# Editing a minibinder against a Methyloceanibacter TenI domain protein

The surface covered by the binder consisted of two helices and an adjoining loop, with methionine, tryptophan, isoleucine and phenylalanine side chains lying among charged and polar ones. It belonged to a thiamine phosphate synthase/TenI domain-containing protein from Methyloceanibacter, and the binder was an 82-residue miniprotein. All structures and binding effects described here were computed, not measured in experiments.

Target sequence, possibly one domain of the protein: MQVAAPFTAKLESQLSQALSDVSPACVLICGAAEDLTPAALDGPIDRIQAAGAACLIENEIETAADLGADGVHIAADQILYAEARKVLGESANIGVGCGLVRHDAMAFAESGADYVAFGGPEGSDFEALSDTIAWWSEIFVVPSVAWDIADIAAAEHLTELGADFIAPPRTIWDSDAALDRLRDMDRAIGSIRRHA

Starting binder: SYVEGDRVYQEAVLDLTPPKLARVLKLLEWLAEEGFRYDLREGEAARDEDGRPARRYRLTLSVAAENAPYLPNMPVMAGNIR

In silico complex, binder last:
């Protein structure tokens, strides 16, 4: 589940309710670097972890280390990966956004990434995304995330193909239906995994 | 890895069970579509890291040097294969 800083009172209330009702395995705090400061993130990180979810920070390696986040989600950059692993250590979760570039997913898995993400932020061709996830899931043990998936039928299909996680888009919170959509997606994915 | 002519080569030895061989072949098929060449030769009986019956394979993987921004480390990649 992605949540964009800065945290408004409305967003904090919605996140608190989603943490209770959906119980996500992981929350990514994302946004511009100026919105991902230690002062902005200290409270939200503690609340996410207290709810039993892993908390990842987008790109801000030193802030994640300083505030005791569970890890980071980073772009497909080997210099950035090496720095993240050096600063955060072997037990931290480091995920890498690979788009649809299979070579990047292979390279970061070889480097020791804890997960690889396919798709987003550009709209990905759904057939190409599906082929990539199916290919990855058949061959590799490293967990995969289908990124920026808003459609429940798409989330169901990608889960059937072997996606280990589905990340809804950070823009889901722009809708008054955000919580209902998150609940419906969680329910649909859980149903597929019980019958798989 | 080494350079010979205008290509970069990797030679590796992989001890593969039948299911893992099938997945390695699927990966090599995709690499071939991406401009890699491979030669995979079956060798002697072996054991995997869990002691399961396996076979030893000799892999030569190559790509044109001008087109090789990345060459997979196949011994390491085998640890990431199901």
């Amino acid at each position: 589940m992605q949540v964009a800083a800065p945290f408004t009172a409305k967003l904090e209330s919605q996140l608190s309710q989603a943490l209770s009702d959906v119980s996500p395995a992981c929350v990514l705090i994302c946004g511009a670097a100026e919105d991902l400061t230690p002062a902005a993130l200290d409270g939200p990180i503690d609340r996410i972890q207290a709810a039993g979810a892993a908390c990842l920070i987008e790109n801000e390696i030193e802030t994640a280390a300083d505030l005791g986040a569970d890890g980071v989600h980073i772009a497909a950059d080997q210099i950035l990966y090496a720095e993240a692993r050096k600063v955060l250590g072997e037990s931290a979760n480091i995920g890498v956004g690979c788009g649809l570039v299979r070579h990047d997913a292979m390279a970061f898995a070889e480097s020791g990434a804890d997960y690889v993400a396919f798709g987003g932020p550009e709209g990905s061709d759904f057939e190409a995304l599906s082929d990539t996830i199916a290919w990855w899931s058949e061959i590799f043990v490293v967990p995969s995330v289908a990124w920026d998936i808003a459609d429940i039928a798409a989330a169901e299909h990608l889960t059937e193909l072997g996606a280990d996680f589905i990340a809804p888009p950070r823009t889901i919170w722009d809708s008054d239906a955000a919580l209902d959509r998150l609940r419906d997606m969680d329910r649909a994915i859980g149903s597929i995994r019980r019958h798989a | 890895s080494y350079v010979e002519g205008d290509r970069v080569y990797q030679e590796a030895v992989l001890d593969l069970t039948p299911p893992k061989l099938a997945r390695v072949l699927k990966l090599l098929e995709w690499l071939a579509e991406e401009g890699f060449r491979y030669d995979l030769r079956e060798g002697e009986a072996a054991r995997d890291e869990d002691g399961r019956p396996a076979r030893r394979y000799r892999l030569t993987l190559s790509v044109a040097a001008e087109n090789a921004p990345y060459l997979p480390n196949m011994p390491v990649m085998a640890g990431n294969i199901r």

The binder's first helix lay against the target's R102, H103, M106, W135, E138 and I139. A loop and a short second helix covered target M106 to E110, and the binder's tail ran along target S137 to V142. Below, edited positions are always the binder's, and residues numbered above 100 are the target's. Each mutant was built on, and compared with, the best design so far, called the working design.

## K26P + R82E

K26, in the first helix, packed against E138 and I139 and formed a salt bridge with E138. The terminal R82 hydrogen-bonded to the backbone of S137, I139 and F140 and lay against I139 to V141. The mutant gave a large predicted loss, with no reliable bound structure. Proline tends to disrupt helices and cannot form the salt bridge, while glutamate reversed the tail residue's charge near an acidic side chain. Either could have been responsible.

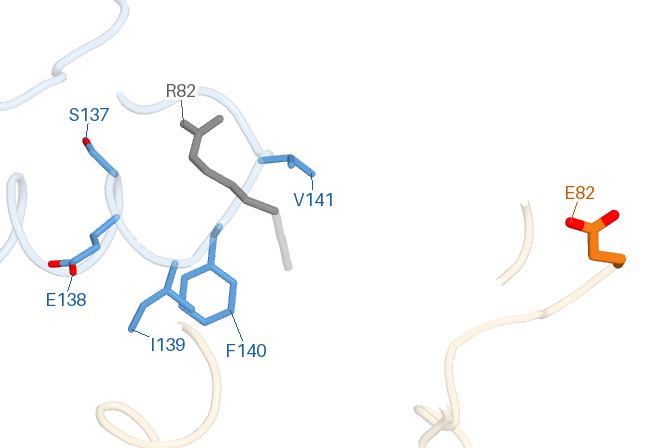
R82E near target S137 to V141, overlaid on the earlier design's pose, with the old side chain gray, the new one orange and target residues blue. Each close-up shows one of several predicted models, with close polar atoms joined by dashes; the text follows the consensus of the predictions, so the two can differ.

## R23E + P72T + N73L + R82M

R23 only grazed E138 and I139. In the loop, P72 rested on M106, and N73 touched E110 and bonded to it through the binder's backbone. R82 held the tail against the target. A large loss was predicted, and the binder's placement became uncertain. Methionine lacks arginine's side-chain hydrogen-bond donors, though the altered loop may also have mattered.

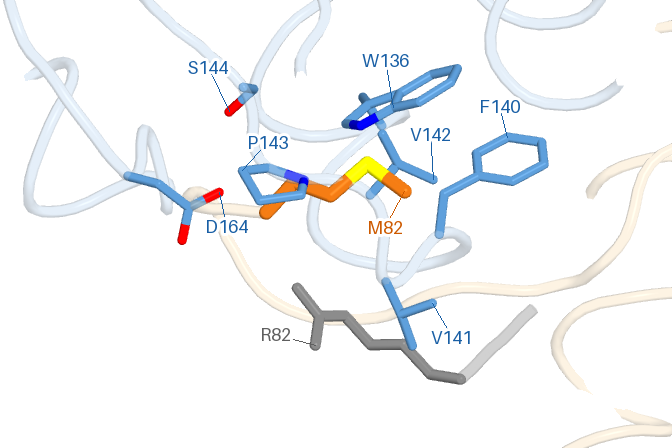
R82M overlaid on the earlier design's pose, with target W136, F140 to S144 and D164.

## R23K + E34L + Y70F + M77I

R23 and E34 made marginal contacts, the latter with H103. Y70 packed on A107 and hydrogen-bonded to E110, while M77, in the second helix, lay against M106, E110 and F140. The result was a large predicted loss without a dependable pose. One possible cause was that branched isoleucine could not fill the space occupied by long, flexible methionine.

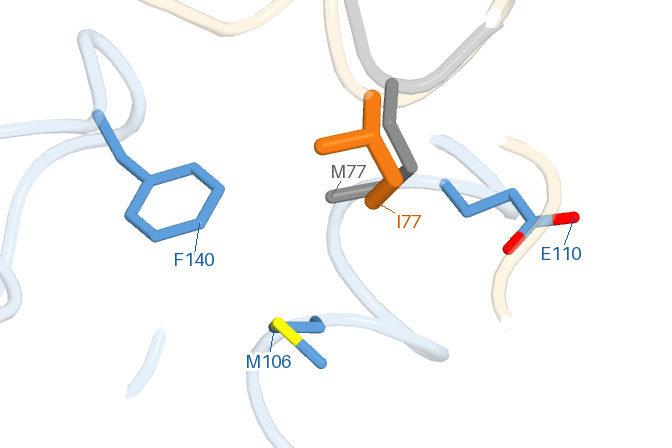
M77I with target M106, E110 and F140.

## R23A + L31Y + Y70P + N80R

R23 grazed E138 and I139, L31 grazed H103, and Y70 engaged A107 and E110. N80 touched A109 and V142, hydrogen-bonded to the A109 backbone and paired backbone to backbone with V141. Predicted binding was essentially unchanged.

R80 kept those contacts and added a bond to the E110 backbone, Y31 reached M106, and binder P69 met H103. However, P70 had no lasting contact, K26 stopped packing on E138, and L27 and P72 left M106. Gains and losses may have cancelled, but the tyrosine at 70 was evidently replaceable. The starting binder remained the working design.

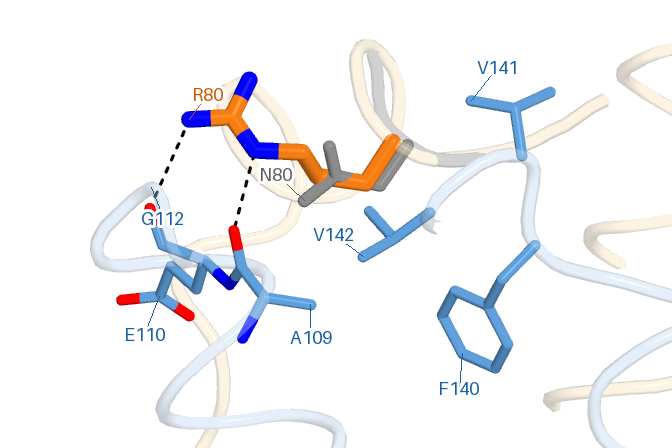
N80R with target A109, E110, G112 and F140 to V142.

## Y70I + R82M

Y70 had contacted A107 and E110, and R82 the stretch from S137 to V141. This pair led to a large predicted loss and no trustworthy complex. Since an earlier mutant had tolerated losing the tyrosine, suspicion fell more on R82M, although isoleucine could have caused its own trouble.

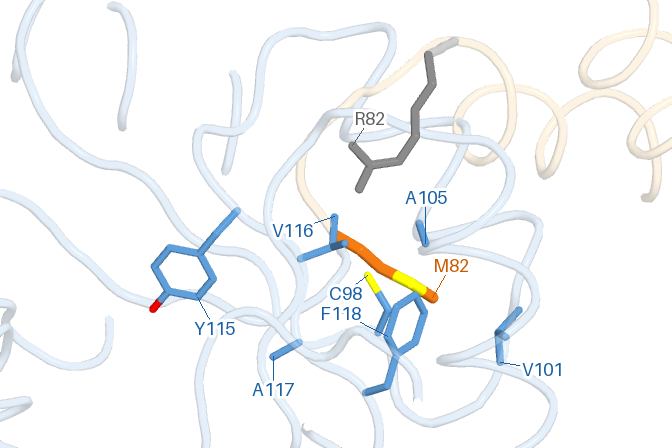
R82M overlaid on the earlier design's pose, with target C98, V101, A105 and Y115 to F118.

## K26P + F36Y + M77E + G79T

K26 supplied the salt bridge to E138, F36 packed on H103, M77 lay against M106, E110 and F140, and G79 brushed V141. The predicted loss was large, with no well-defined binding position. Besides putting proline in a helix, the edits placed a negative charge where it would face hydrophobic residues and the acidic E110, probably a poor match.

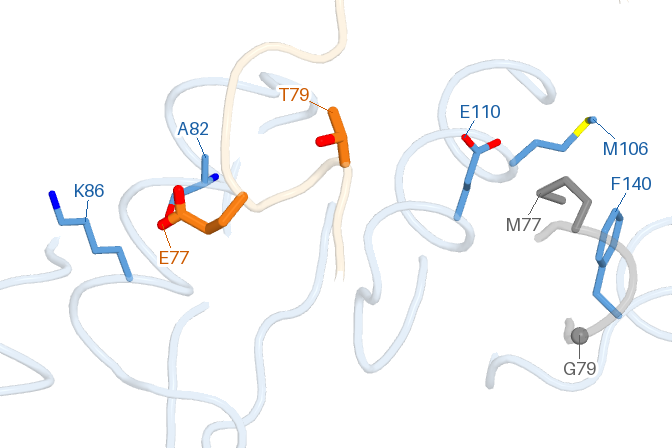
M77E + G79T overlaid on the earlier design's pose, with target A82, K86, M106, E110 and F140.

## W30D + P72L + N80L + R82Y

W30 spanned R102, H103, M106 and W135, and P72 also touched M106. N80 and R82 bonded to the target's backbone around A109 and S137 to V141. Together the edits brought a large predicted loss, and the complex could not be placed with confidence. Small, charged aspartate could hardly replace tryptophan's broad ring, but no single edit could be blamed.

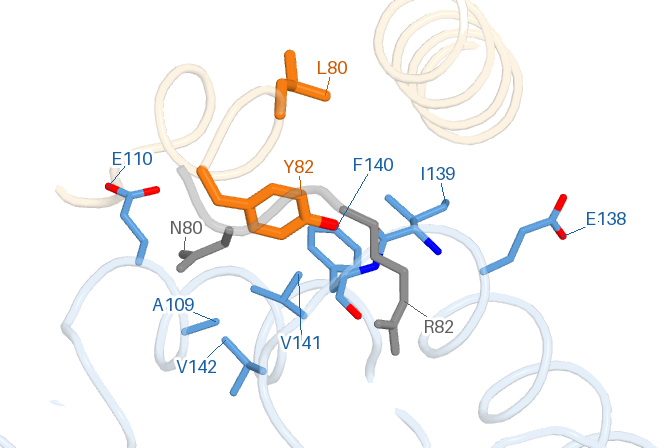
R82Y + N80L overlaid on the earlier design's pose, with target A109, E110 and E138 to V142.

## E34Q + Y70K

E34, in the first helix, had only brushed H103, while Y70 packed on A107 and hydrogen-bonded to E110. The mutant produced a large predicted gain and became the working design.

Both Q34 and K70 now packed against H103. Neutral glutamine may have settled more easily beside the histidine, and lysine's flexible chain could reach it from the loop. Lysine's charge might also have suited the nearby E110, although no salt bridge appeared. Neither edit was tested alone, so the credit belonged to the pair.

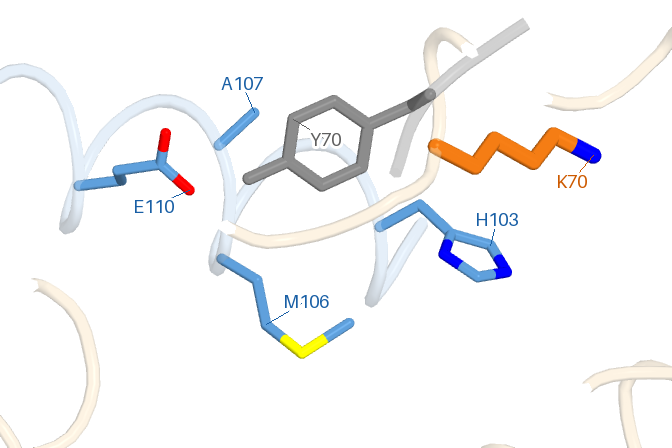
Y70K with target H103, M106, A107 and E110.

## P18D + E49D + V76I + N80L

P18 and E49 had no persistent target contacts. In the second helix, V76 rested on E110, and N80 bonded to the backbones of A109 and V141 while touching V142. A gain was predicted, and these edits joined E34Q + Y70K in the working design.

I76 still rested on E110, and both aspartates stayed clear of the target. L80 gave up the hydrogen bond to A109 but packed on A109 and V142 and kept the backbone pairing with V141. R23 and R82 stopped packing on I139. Leucine plausibly suited its nonpolar neighbors, though its effect was not isolated. Its appearance in an earlier losing mutant showed how companion edits can obscure a residue's value.

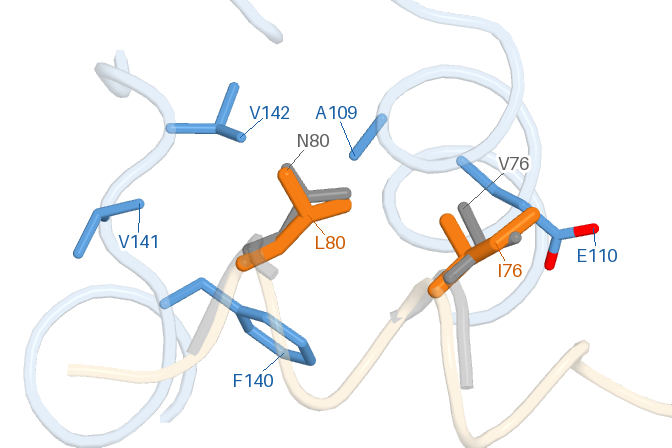
N80L + V76I with target A109, E110 and F140 to V142.

## L25E + E42D + A68R + N73D

Of these positions, only N73 consistently touched the target, through its backbone hydrogen bond to E110. The outcome was a predicted loss. D73 kept the bond and packed on E110, but brought a negative charge close to that glutamate, and K70 lost contact with H103. Repulsion was a likely contributor, as the other new residues stayed off the target.

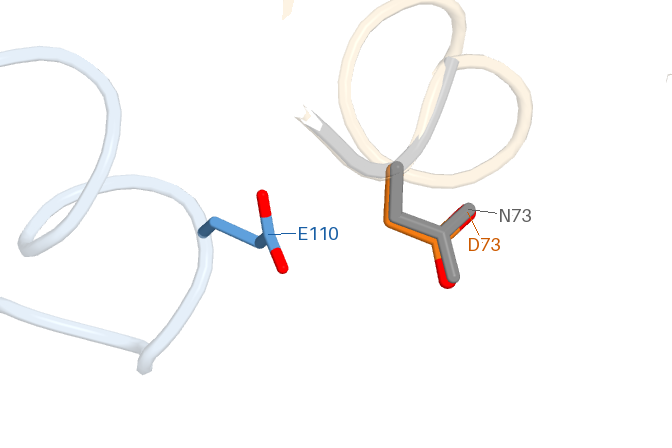
N73D with target E110.

## L31M + Q34G + F36Y + L80T

L31 grazed H103 and M106, Q34 and F36 packed on H103, and L80 lay on A109 and V142 while pairing with V141. A large predicted loss followed, with no convincing pose. Glycine removed a side chain from H103 and may have loosened the helix, while threonine offered less nonpolar surface than leucine.

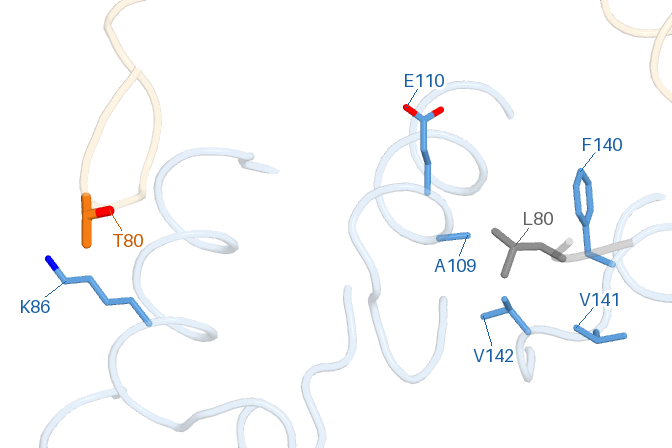
L80T overlaid on the earlier design's pose, with target K86, A109, E110 and F140 to V142.

## Q34Y + R82I

Q34 lay against H103, and R82 bonded to the backbone of S137, I139 and F140 while packing on F140 and V141. This mutant registered a large predicted loss and lacked a reliable bound structure. Isoleucine could make no side-chain hydrogen bonds, and tyrosine may have crowded H103.

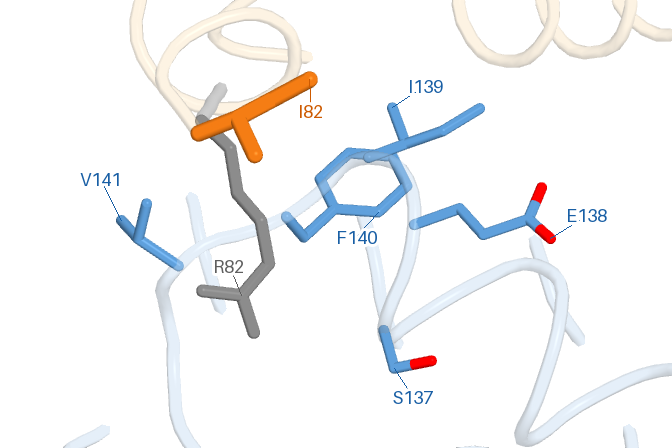
R82I with target S137 to V141.

## K26E + M77G

K26 packed on E138 and I139 and paired its charge with E138, while M77 covered M106, E110 and F140. For these edits, the predicted loss was large.

E26 still touched I139 but now faced E138 with a like charge, and G77 made no stable contact. Although L80 picked up E110, L27 lost W135, and F36 and K70 lost H103. Repulsion at one site and a gap at another probably unsettled the wider interface.

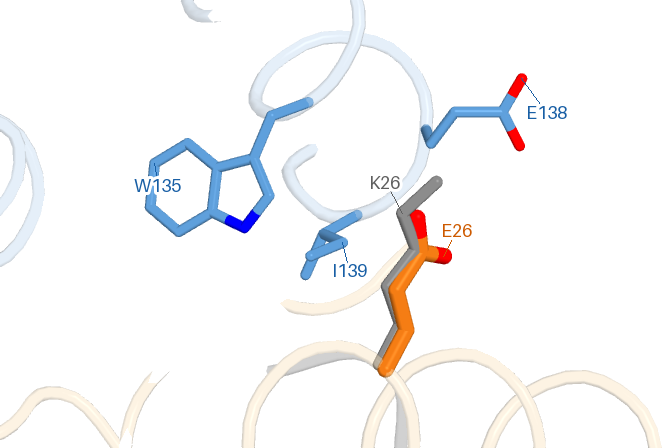
K26E with target W135, E138 and I139.

## K26D + W30Y + K70T + L80Y

K26 formed the E138 salt bridge, W30 spanned R102, H103, M106 and W135, K70 touched H103, and L80 covered A109 and V142. The combination amounted to a large predicted loss.

D26 sat near the like-charged E138, Y30 retained only R102 and W135, and L27 lost W135. New contacts appeared too: T70 made a backbone hydrogen bond to H103, Y80 reached E110, and R82 regained I139. These apparently could not offset the repulsion and the smaller ring at 30.

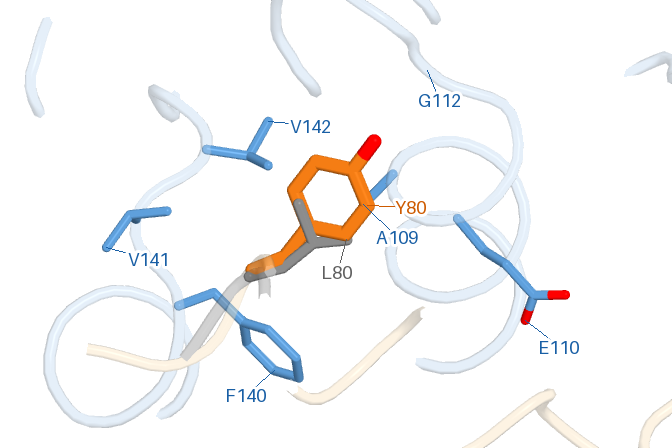
L80Y with target A109, E110, G112 and F140 to V142.

## N73P + R82N

N73 bonded through its backbone to E110, and R82 to the backbone of S137, I139 and F140. Predicted binding suffered a large loss.

Proline has no backbone NH to donate, and P73 lost touch with E110. The shorter N82 kept the S137 and I139 bonds but not the one to F140. Binder L71 gained H103 and L80 gained E110, while F36 left H103 and I81 left I139. The missing hydrogen bonds were a plausible cause.

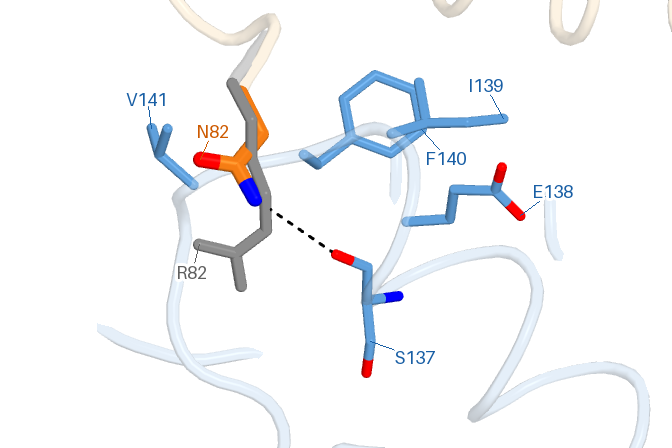
R82N with target S137 to V141.

## L31F + F36Y + L80Y + I81V

L31 brushed H103 and M106, F36 packed on H103, L80 covered A109 and V142, and I81 lay on I139 and F140. The mutant showed a large predicted loss, with its position on the target unresolved. Valine may have underfilled a hydrophobic contact. Every mutant containing F36Y lacked a reliable pose, but the contacts did not explain why.

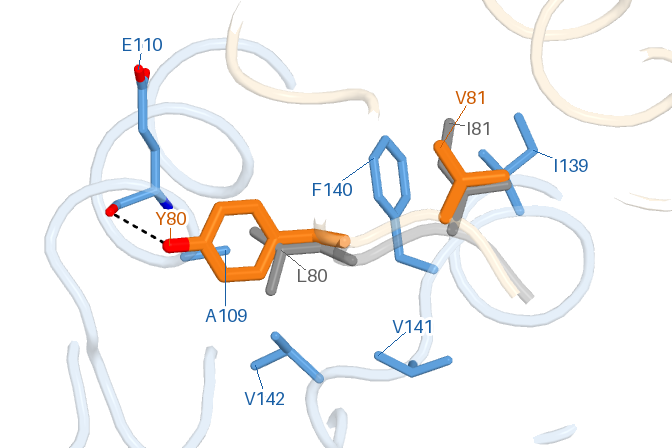
L80Y + I81V with target A109, E110 and I139 to V142.

## What the target wanted from a binder

The best design carried P18D + E34Q + E49D + Y70K + V76I + N80L. It showed a large predicted gain over the start and a confidently modelled interface.

Final binder: SYVEGDRVYQEAVLDLTDPKLARVLKLLEWLAEQGFRYDLREGEAARDDDGRPARRYRLTLSVAAENAPKLPNMPIMAGLIR

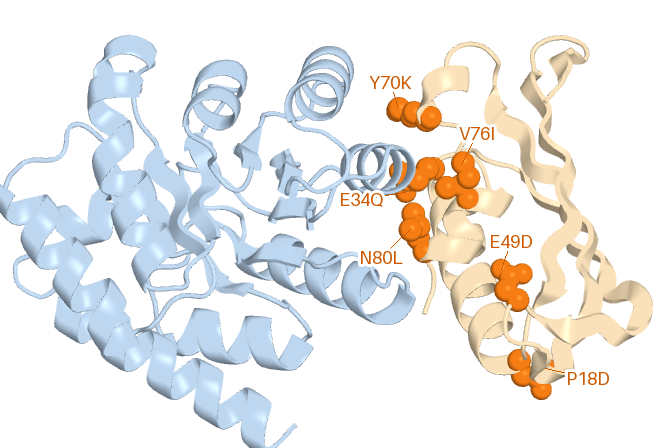
The final complex, with the target pale blue, the binder pale orange and side chains that differ from the start as orange spheres.

The predictions favored hydrophobic coverage of the target's M106, W135, I139 and F140, supplied by binder L27, W30, P72, M77 and I81. Around target H103, they favored glutamine at 34 together with lysine at 70, alongside F36. Isoleucine at 76 and leucine at 80 accompanied a further predicted gain, with L80 packing on A109 and V142 and its backbone paired with V141.

At the polar edges, the predictions favored lysine at 26 opposite E138, asparagine at 73 with its backbone bond to E110, and arginine at 82 bonding to the target's backbone. Every mutant that replaced K26, W30, M77 or R82 gave a large predicted loss, though always with other edits present. The features to avoid, by the same evidence, were acidic side chains facing E110 or E138, proline at 26 or 73, tyrosine at 36, and smaller side chains at 30 or 77.